The target is a UPF0033 domain-containing protein from Bacteroidales, of which this sequence may be a single domain. The site spans helical stretches and adjoining loops, where acidic side chains mingle with hydrophobic patches and a few basic residues.

Target: MTLIDTKGQLCPAPLILAKKGIQEAAQGEEIEILTDNETSFHNLKNYLKELKLTPTITKQENVHILKLYKTDTLVDELNPASFCETPIKPTYVVAIKSEFMGTGDDEIGHLLMEAFLDSLLESDKLPSAILLYNSGVKIALKETVTARSLQELENIGVPIYACGKCLEYYNVKEMIAVGMISNMFSITKLLTEAGHVIYP

Starting antibody Fv: VH: EVQLLESGGGLVQPGGSLRLSCAASGITFKRRTDMYWVRQAPGKGLEWIGSITFTKHALTYYADSAKGRFTISRDNSKNTLYLQMNSLRAEDTAVYYCARSDKEYYYGMDLWGQGTLVTVSS VL: DIQMTQSPSSLSASVGDRVTITCQASESVSWSWFAWYQQKPGKAPKLLIYRASSLESGVPSRFSGSGSGTDFTLTISSLQPEDFATYYCQQIWDLKTQTATFGGGTKVEIK

Backbone model:
Amino acid sequence: MTLIDTKGQLCPAPLILAKKGIQEAAQGEEIEILTDNETSFHNLKNYLKELKLTPTITKQENVHILKLYKTDTLVDELNPASFCETPIKPTYVVAIKSEFMGTGDDEIGHLLMEAFLDSLLESDKLPSAILLYNSGVKIALKETVTARSLQELENIGVPIYACGKCLEYYNVKEMIAVGMISNMFSITKLLTEAGHVIYP
Amino acid sequence: EVQLLESGGGLVQPGGSLRLSCAASGITFKRRTDMYWVRQAPGKGLEWIGSITFTKHALTYYADSAKGRFTISRDNSKNTLYLQMNSLRAEDTAVYYCARSDKEYYYGMDLWGQGTLVTVSS
Amino acid sequence: DIQMTQSPSSLSASVGDRVTITCQASESVSWSWFAWYQQKPGKAPKLLIYRASSLESGVPSRFSGSGSGTDFTLTISSLQPEDFATYYCQQIWDLKTQTATFGGGTKVEIK
């Protein structure tokens, strides 16, 4: 068994150590790679995938353990440092601050919001959340066409969060038909942690 | 000139299976155009069986009487809606209609087929 | 499931009469997804009213709908010979369950 311990190390060191360890292992030998960093873990997974190696992955406490067996696959042609990538494509959230898309005439603004939500349903990349605050909470109420679009988005895995104080301010808390009632602290956290925020 | 035509009805034994088709002609499906199956037992009222949305996600919804036994699907290349019915019972005997909603942002079944009869009998 | 109760289940009327049909839901339903249909024997249903009060294209203006919450009404202001049929109310999309429900029907017969 060859142990490749990359705990406490940052890119590119974990990938260089992994390449070296795999090169030095005997054919059919078990190889175990340790990392304590989520970025290194994802970079190692991508590196191994390009080598066509499929590790068995476990986690003990804060350590990822990638276990695999040396095969005939040659590893020499890939530069491991080039796999210092971000671990996941950036997520995005949609923050809806008004029942109208954009500013201008209310009638067209409302029609544009309806069309925007329907366009999200057809999108190849869905948001990680939809956040409703201020008058934006009104698009989740009973009797709105937008509430059905939001329900369909929720059914395909997009969480909907509505500002509870906003619902109370407009006296419509009993009329909410879709989504979860949330607070500004939680909404702010989702905004600050998103890779990108869209304001329609 | 826009029409829906159901087919595939007939006599089937209890516990059997049957697949209904609904062919659309002269129709272009629009965003938020939903399709429906509705049945009507002889001498009885209308009963909604299920729906399928026309987005690429093709979400399906079913009445309690259909859940676990019936499956709605569609083939966009053939402009055809399907109802797969399994574990059929005598109370499933009905005329089966397909219907659609074509009004963007408005919900009513504005186009219906003529129906196909399914008889479940020993 | 939401229960939709139509009243009356049948009625007899003469040409020219004003006809009122009611539909009561067991719990509040969205007027945005409330509809009325007409069905003649051996024929498929035909949409009359959508969104509780909006008239479908080609439907005569003698038909009207109203209501919200649990109580909905279809009115025929002056009954015509072609209006003798069975009428159904429907809610088409329950936001809680994504289900639809028809009423039991009201048969309008010639007196």

Residues are numbered sequentially along each chain, not by an antibody scheme. All structures, and every shift in binding up or down, were computed, and none was checked by experiment. The starting Fv, the first incumbent, could not be placed reliably on the target.

Light p.Trp31Asn left predicted affinity essentially unchanged and was not kept. With either the indole or the small amide in CDR-L1, the binding mode remained undefined.

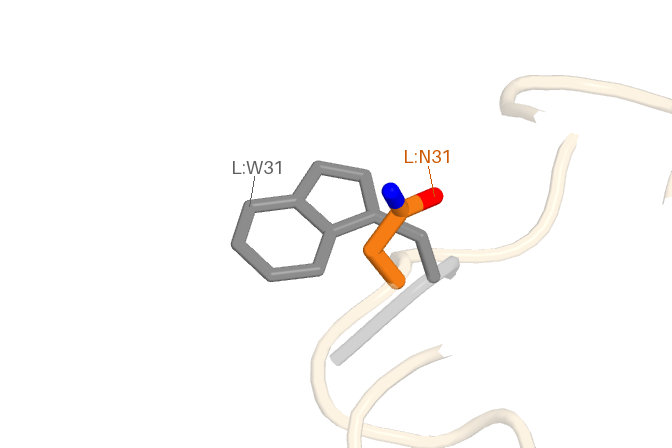
Light p.Trp31Asn, with no target residue near enough to draw; close-ups show the old side chain gray, the new one orange and target residues blue. In every panel, a dashed line is a polar contact in that particular model; only those that persist from model to model count as bonds in the text.

Heavy p.Arg31Asn with light p.Trp33Lys came out behind in the prediction. The variant removed a charge from CDR-H1 and put one in place of a CDR-L1 aromatic, but gave no dependable contacts to interpret.

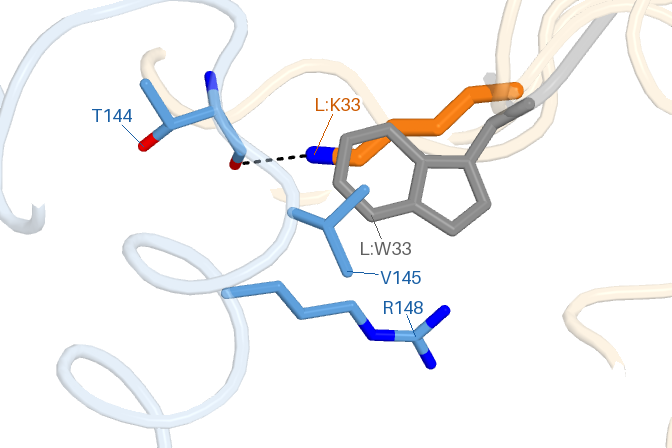
Light p.Trp33Lys with target Thr144, Val145 and Arg148.

Predicted affinity decreased with heavy p.Leu59Ile/p.Tyr107Phe. Both mutations were conservative, moving a branch point in CDR-H2 and deleting a hydroxyl in CDR-H3, and placement stayed uncertain.

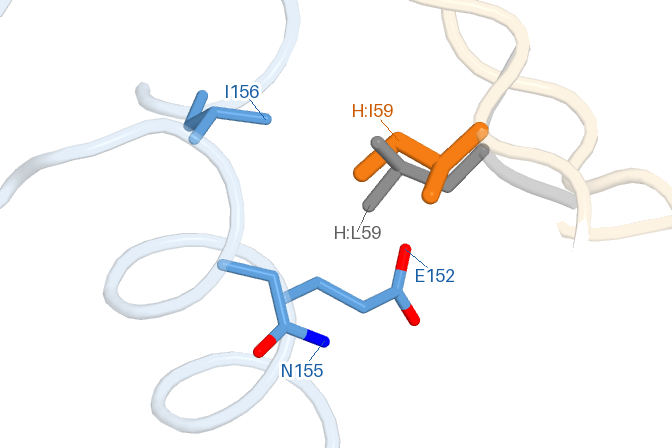
Heavy p.Leu59Ile with target Glu152, Asn155 and Ile156.

Heavy p.Arg32Gly also lowered predicted affinity. Losing a positive charge could hurt at an acidic site, and glycine may have loosened CDR-H1, but no trustworthy structure supported either idea.

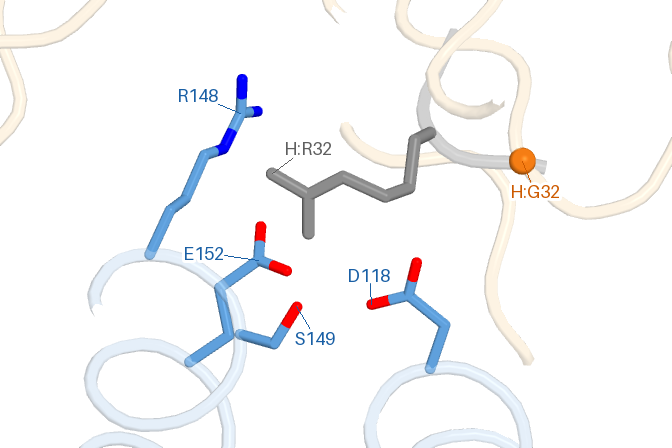
Heavy p.Arg32Gly with target Asp118, Arg148, Ser149 and Glu152.

Heavy p.Arg31Leu/p.Leu59Trp fell behind in the prediction. The more hydrophobic loops still found no settled position.

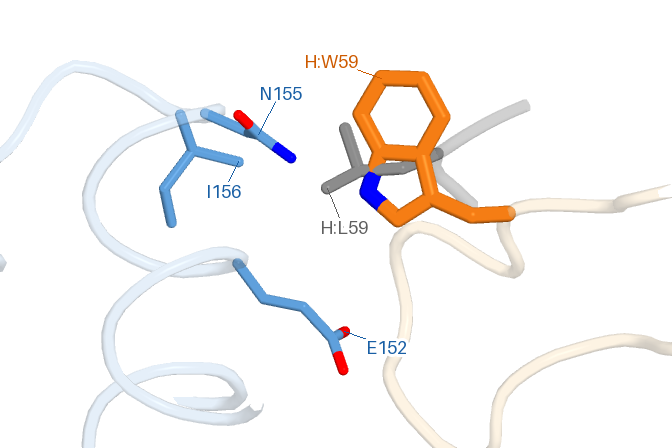
Heavy p.Leu59Trp with target Glu152, Asn155 and Ile156.

With light p.Ser30Arg, predicted affinity decreased. A long cation replaced a small hydroxyl in CDR-L1, but the complex was too uncertain to say why that mattered.

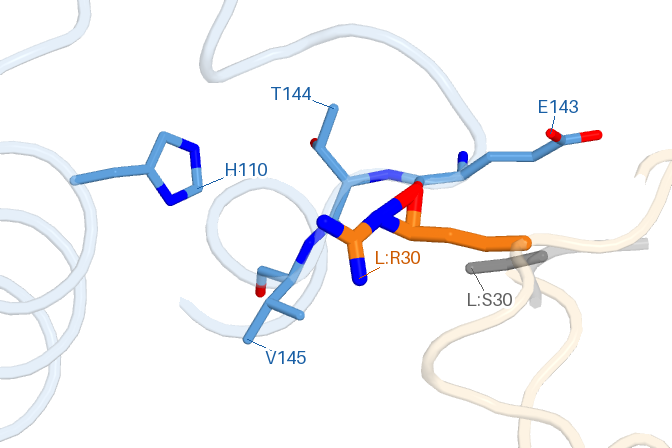
Light p.Ser30Arg with target His110, Glu143, Thr144 and Val145.

Heavy p.Arg31Ser/p.His57Tyr came out ahead in the prediction and became the incumbent. A credible complex now emerged, with heavy Ser31 against target Glu122 and heavy Tyr57, in CDR-H2, against target Ile16 and Ile156. The larger ring plausibly suited those aliphatic side chains better than histidine, although neither mutation was tested alone.

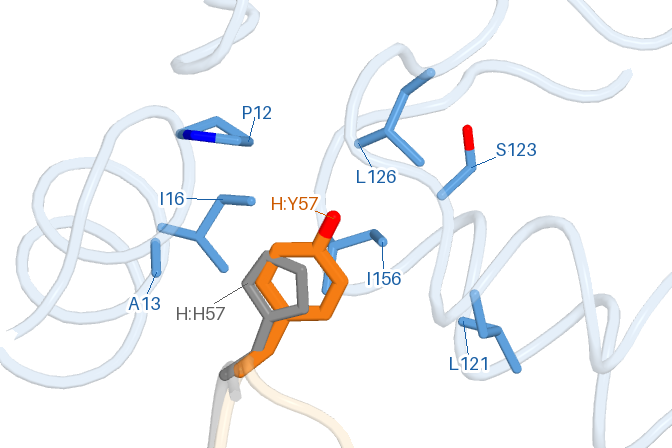
Heavy p.His57Tyr with target Ile16, Leu121, Leu126 and Ile156.

Heavy p.Thr55Arg/p.Lys56Tyr finished about level in the prediction, so the incumbent stood. In CDR-H2, Thr55 had only grazed the target, whereas Arg55 lay against Leu121 and formed a salt bridge with Glu152. Heavy Tyr56 gave up the lysine's salt bridge to target Asp124 and hydrogen bond to the Ser123 backbone, instead contacting Lys49 and the Glu122 to Asp124 stretch and making a main-chain hydrogen bond with Leu121. The Fv shifted and light Trp93 left target Glu152, so gains and losses may have cancelled.

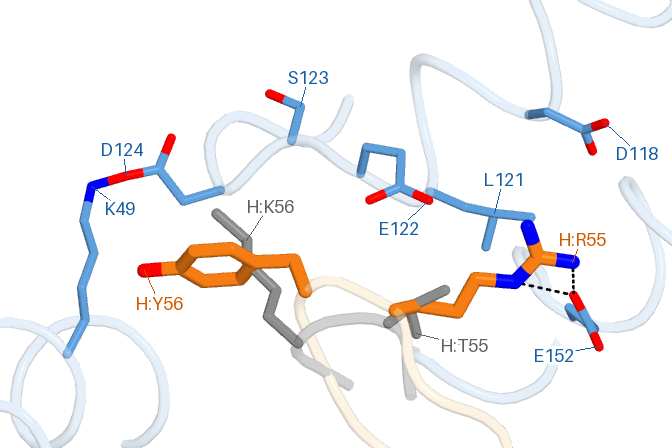
Heavy p.Thr55Arg/p.Lys56Tyr with target Lys49, Leu121, Glu122, Asp124 and Glu152.

Predicted affinity dropped sharply with heavy p.Arg32His/p.Leu59Tyr. Heavy Arg32 had formed a salt bridge with target Asp118, and heavy Leu59 had rested on target Ile156; the variant could no longer be placed reliably. A shorter, mostly neutral histidine would struggle to keep that ion pair, but the bulky tyrosine may have been equally responsible.

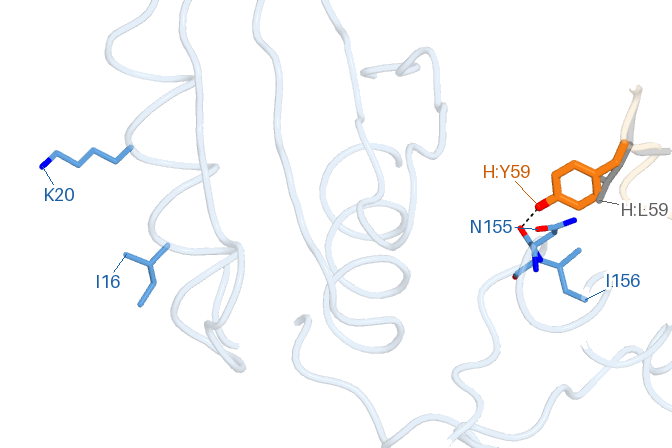
Heavy p.Leu59Tyr with target Ile16, Lys20, Asn155 and Ile156.

Light p.Leu95Phe came out far ahead in the prediction and was carried forward. The CDR-L3 leucine had touched target Ala147 and Arg148. Phenylalanine kept both, reached Lys142, Gln151 and Ala177, and hydrogen-bonded through its backbone to Gln151. The ring probably filled this surface of alanines and long side-chain stems more completely. The Fv also moved, bringing heavy Tyr57 onto target Leu121 and Leu126, though heavy Asp34 now approached the like-charged target Glu152.

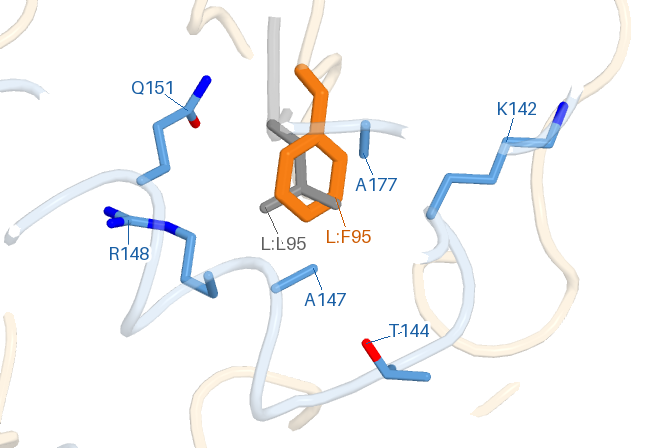
Light p.Leu95Phe with target Lys142, Ala147, Arg148, Gln151 and Ala177.

Light p.Trp33Glu/p.Trp93Glu caused a large decrease in predicted affinity. Light Trp33 had covered target Val145 and Arg148 and hydrogen-bonded to the Lys142 backbone, while light Trp93 had lain against Arg148 and hydrogen-bonded to Gln151. With the glutamates, no dependable binding mode survived. Target Arg148 apparently preferred aromatic cover to added countercharge, perhaps because its surroundings are acidic.

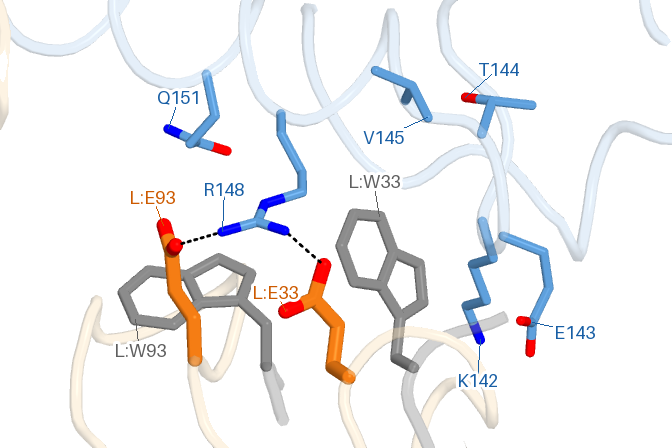
Light p.Trp33Glu/p.Trp93Glu with target Lys142, Val145, Arg148 and Gln151.

Heavy p.Leu59His landed far behind in the prediction. Leucine had been seated on target Glu152 and Ile156; histidine hydrogen-bonded to Glu152 and touched Asn155, but abandoned Ile156. Heavy Tyr61 also gained a hydrogen bond to Glu152, yet heavy Tyr57 lost target Leu121 and Leu126. The new polar contacts seemed a poor exchange for hydrophobic packing.

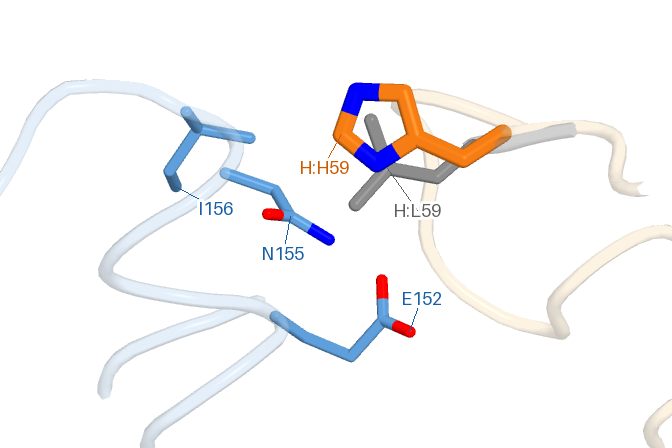
Heavy p.Leu59His with target Glu152, Asn155 and Ile156.

Predicted affinity decreased steeply for heavy p.Thr53Asp with light p.Ser28Asn. Heavy Thr53, in CDR-H2, had leaned on target Glu152, so aspartate put one carboxylate beside another, and heavy Tyr57 again came off the target leucines. Light Asn28 lost only a glancing contact with target Lys142, making repulsion the likelier, though unisolated, cause.

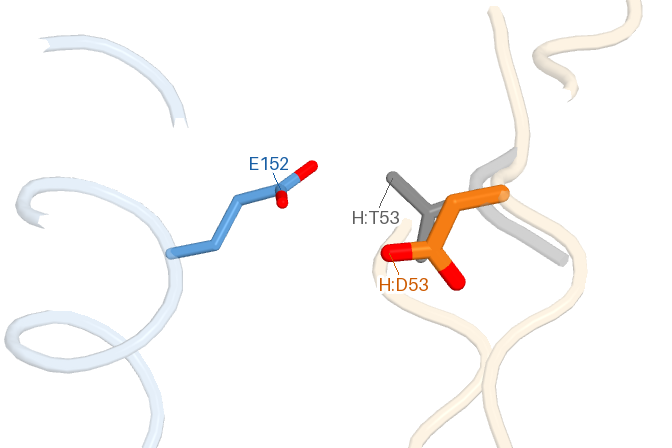
Heavy p.Thr53Asp with target Glu152.

Heavy p.Lys103Arg/p.Tyr105Arg increased predicted affinity and took over as incumbent. Neither original CDR-H3 residue had engaged the target consistently. Heavy Arg103 formed salt bridges with target Asp118 and Glu152 and lay against Arg148 despite their like charges, an arrangement that flat guanidinium groups can tolerate. Heavy Phe54 gained target Leu121 and Glu122, and heavy Asp34 no longer crowded Glu152, although light Trp33 lost its hydrogen bond to the Lys142 backbone. Heavy Arg105 made no persistent contact, so Arg103 looked the more direct contributor, without being tested separately.

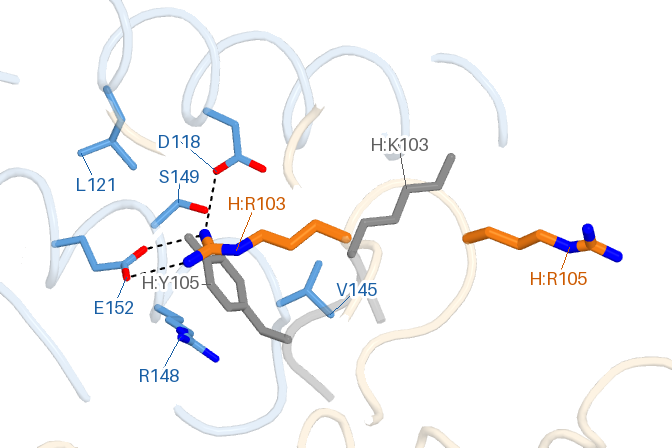
Heavy p.Lys103Arg/p.Tyr105Arg with target Asp118, Arg148 and Glu152.

Heavy p.Phe54Gly/p.Thr55Ser made little difference to predicted affinity and was not adopted. Glycine surrendered nearly all of the ring's packing on target Asp118, Leu121 and Glu122, and serine swapped contact with Leu121 for a hydrogen bond to Glu152. Heavy Thr53 and Lys56 gained hydrogen bonds to target Glu152 and the Glu122 backbone, respectively, which may have offset the lost packing.

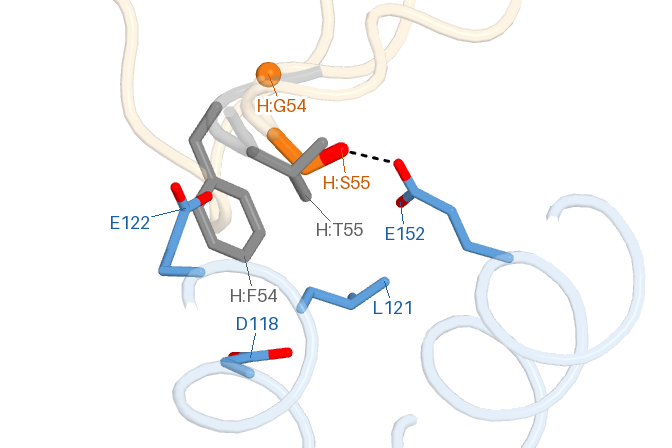
Heavy p.Phe54Gly/p.Thr55Ser with target Asp118, Leu121, Glu122 and Glu152.

Heavy p.Lys30Arg/p.Leu59Glu trailed the incumbent in the prediction. Neither residue at heavy position 30 held on to the target. Heavy Glu59 kept the leucine's contact with target Ile156 but not with Glu152, and heavy Tyr57 slipped off Leu121. A carboxylate was probably ill-suited to this partly hydrophobic, partly acidic spot.

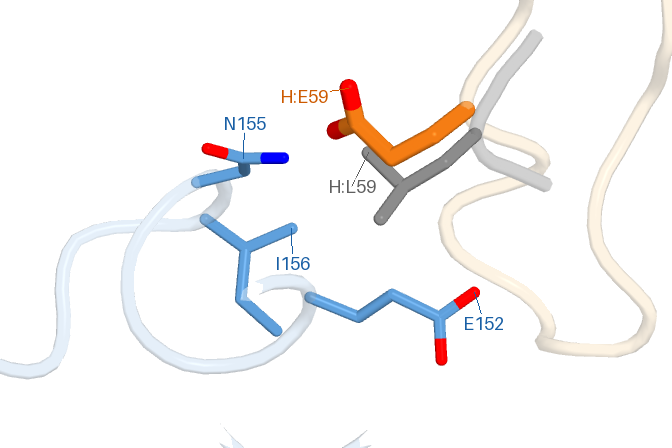
Heavy p.Leu59Glu with target Glu152, Asn155 and Ile156.

With light p.Ile92Lys/p.Trp93Tyr, predicted affinity decreased greatly. Light Ile92 had just brushed target Arg148, and lysine brought a like charge close to it. Light Tyr93 kept Arg148 but lost the tryptophan's packing on Gln151 and Glu152 and its hydrogen bond to Gln151. Heavy Phe54 and Tyr107 shed contacts too. Repulsion, the smaller ring or both could have been responsible.

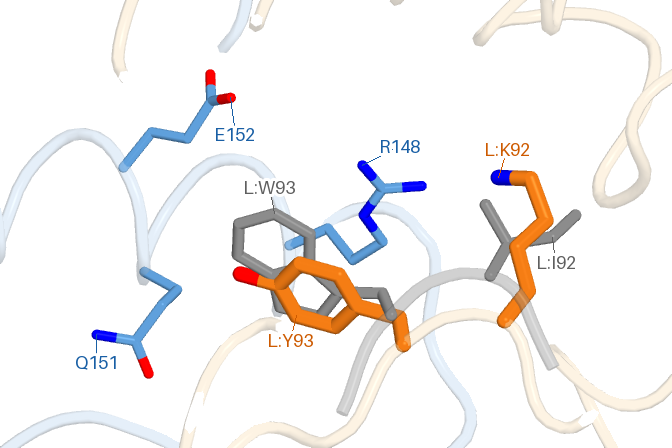
Light p.Ile92Lys/p.Trp93Tyr with target Arg148, Gln151 and Glu152.

The best design overall carried heavy p.Arg31Ser/p.His57Tyr/p.Lys103Arg/p.Tyr105Arg and light p.Leu95Phe. It came out far ahead of the start in the prediction, with a confidently modelled interface.

Final Fv: VH: EVQLLESGGGLVQPGGSLRLSCAASGITFKSRTDMYWVRQAPGKGLEWIGSITFTKYALTYYADSAKGRFTISRDNSKNTLYLQMNSLRAEDTAVYYCARSDRERYYGMDLWGQGTLVTVSS VL: DIQMTQSPSSLSASVGDRVTITCQASESVSWSWFAWYQQKPGKAPKLLIYRASSLESGVPSRFSGSGSGTDFTLTISSLQPEDFATYYCQQIWDFKTQTATFGGGTKVEIK

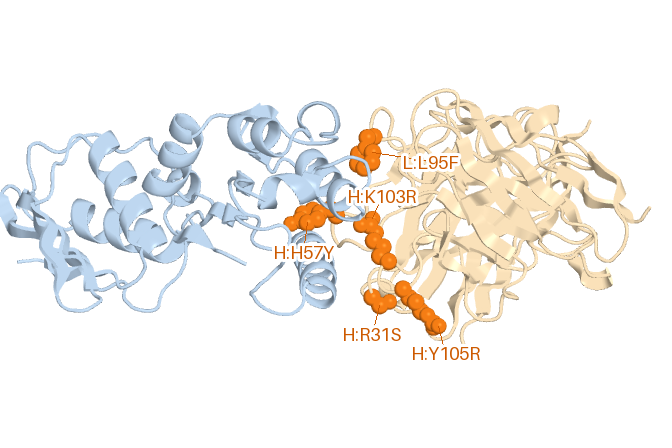
The whole final complex, target pale blue and binder pale orange, with side chains that differ from the start as orange spheres.

For this target, the predictions favored positive charge facing the acidic helices, with heavy Arg32 on Asp118 and heavy Arg103 spanning Asp118 and Glu152. They also favored aromatic cover around target Arg148 from light Trp33, Trp93 and Phe95, the last giving the clearest gain from a single mutation. The hydrophobic patch of target Leu121, Leu126 and Ile156 suited tyrosine at heavy 57 and a modest aliphatic side chain at heavy 59, where every variant replacing leucine fell behind. Light CDR-L1 added hydrogen bonds to target Lys142 and Glu143, while heavy positions 54 to 56 tolerated change without predicted gain.

The predictions argued against new carboxylates near target Glu152, lysine beside target Arg148, replacing light Trp33 or Trp93, and trading hydrophobic packing at heavy 59 for hydrogen bonds. Most of these warnings came from paired mutations, so they say less about any one position. Charge had to be judged locally, since heavy Asp34 ended up in a salt bridge with the same target Arg148 around which added glutamates had fared so poorly in the models.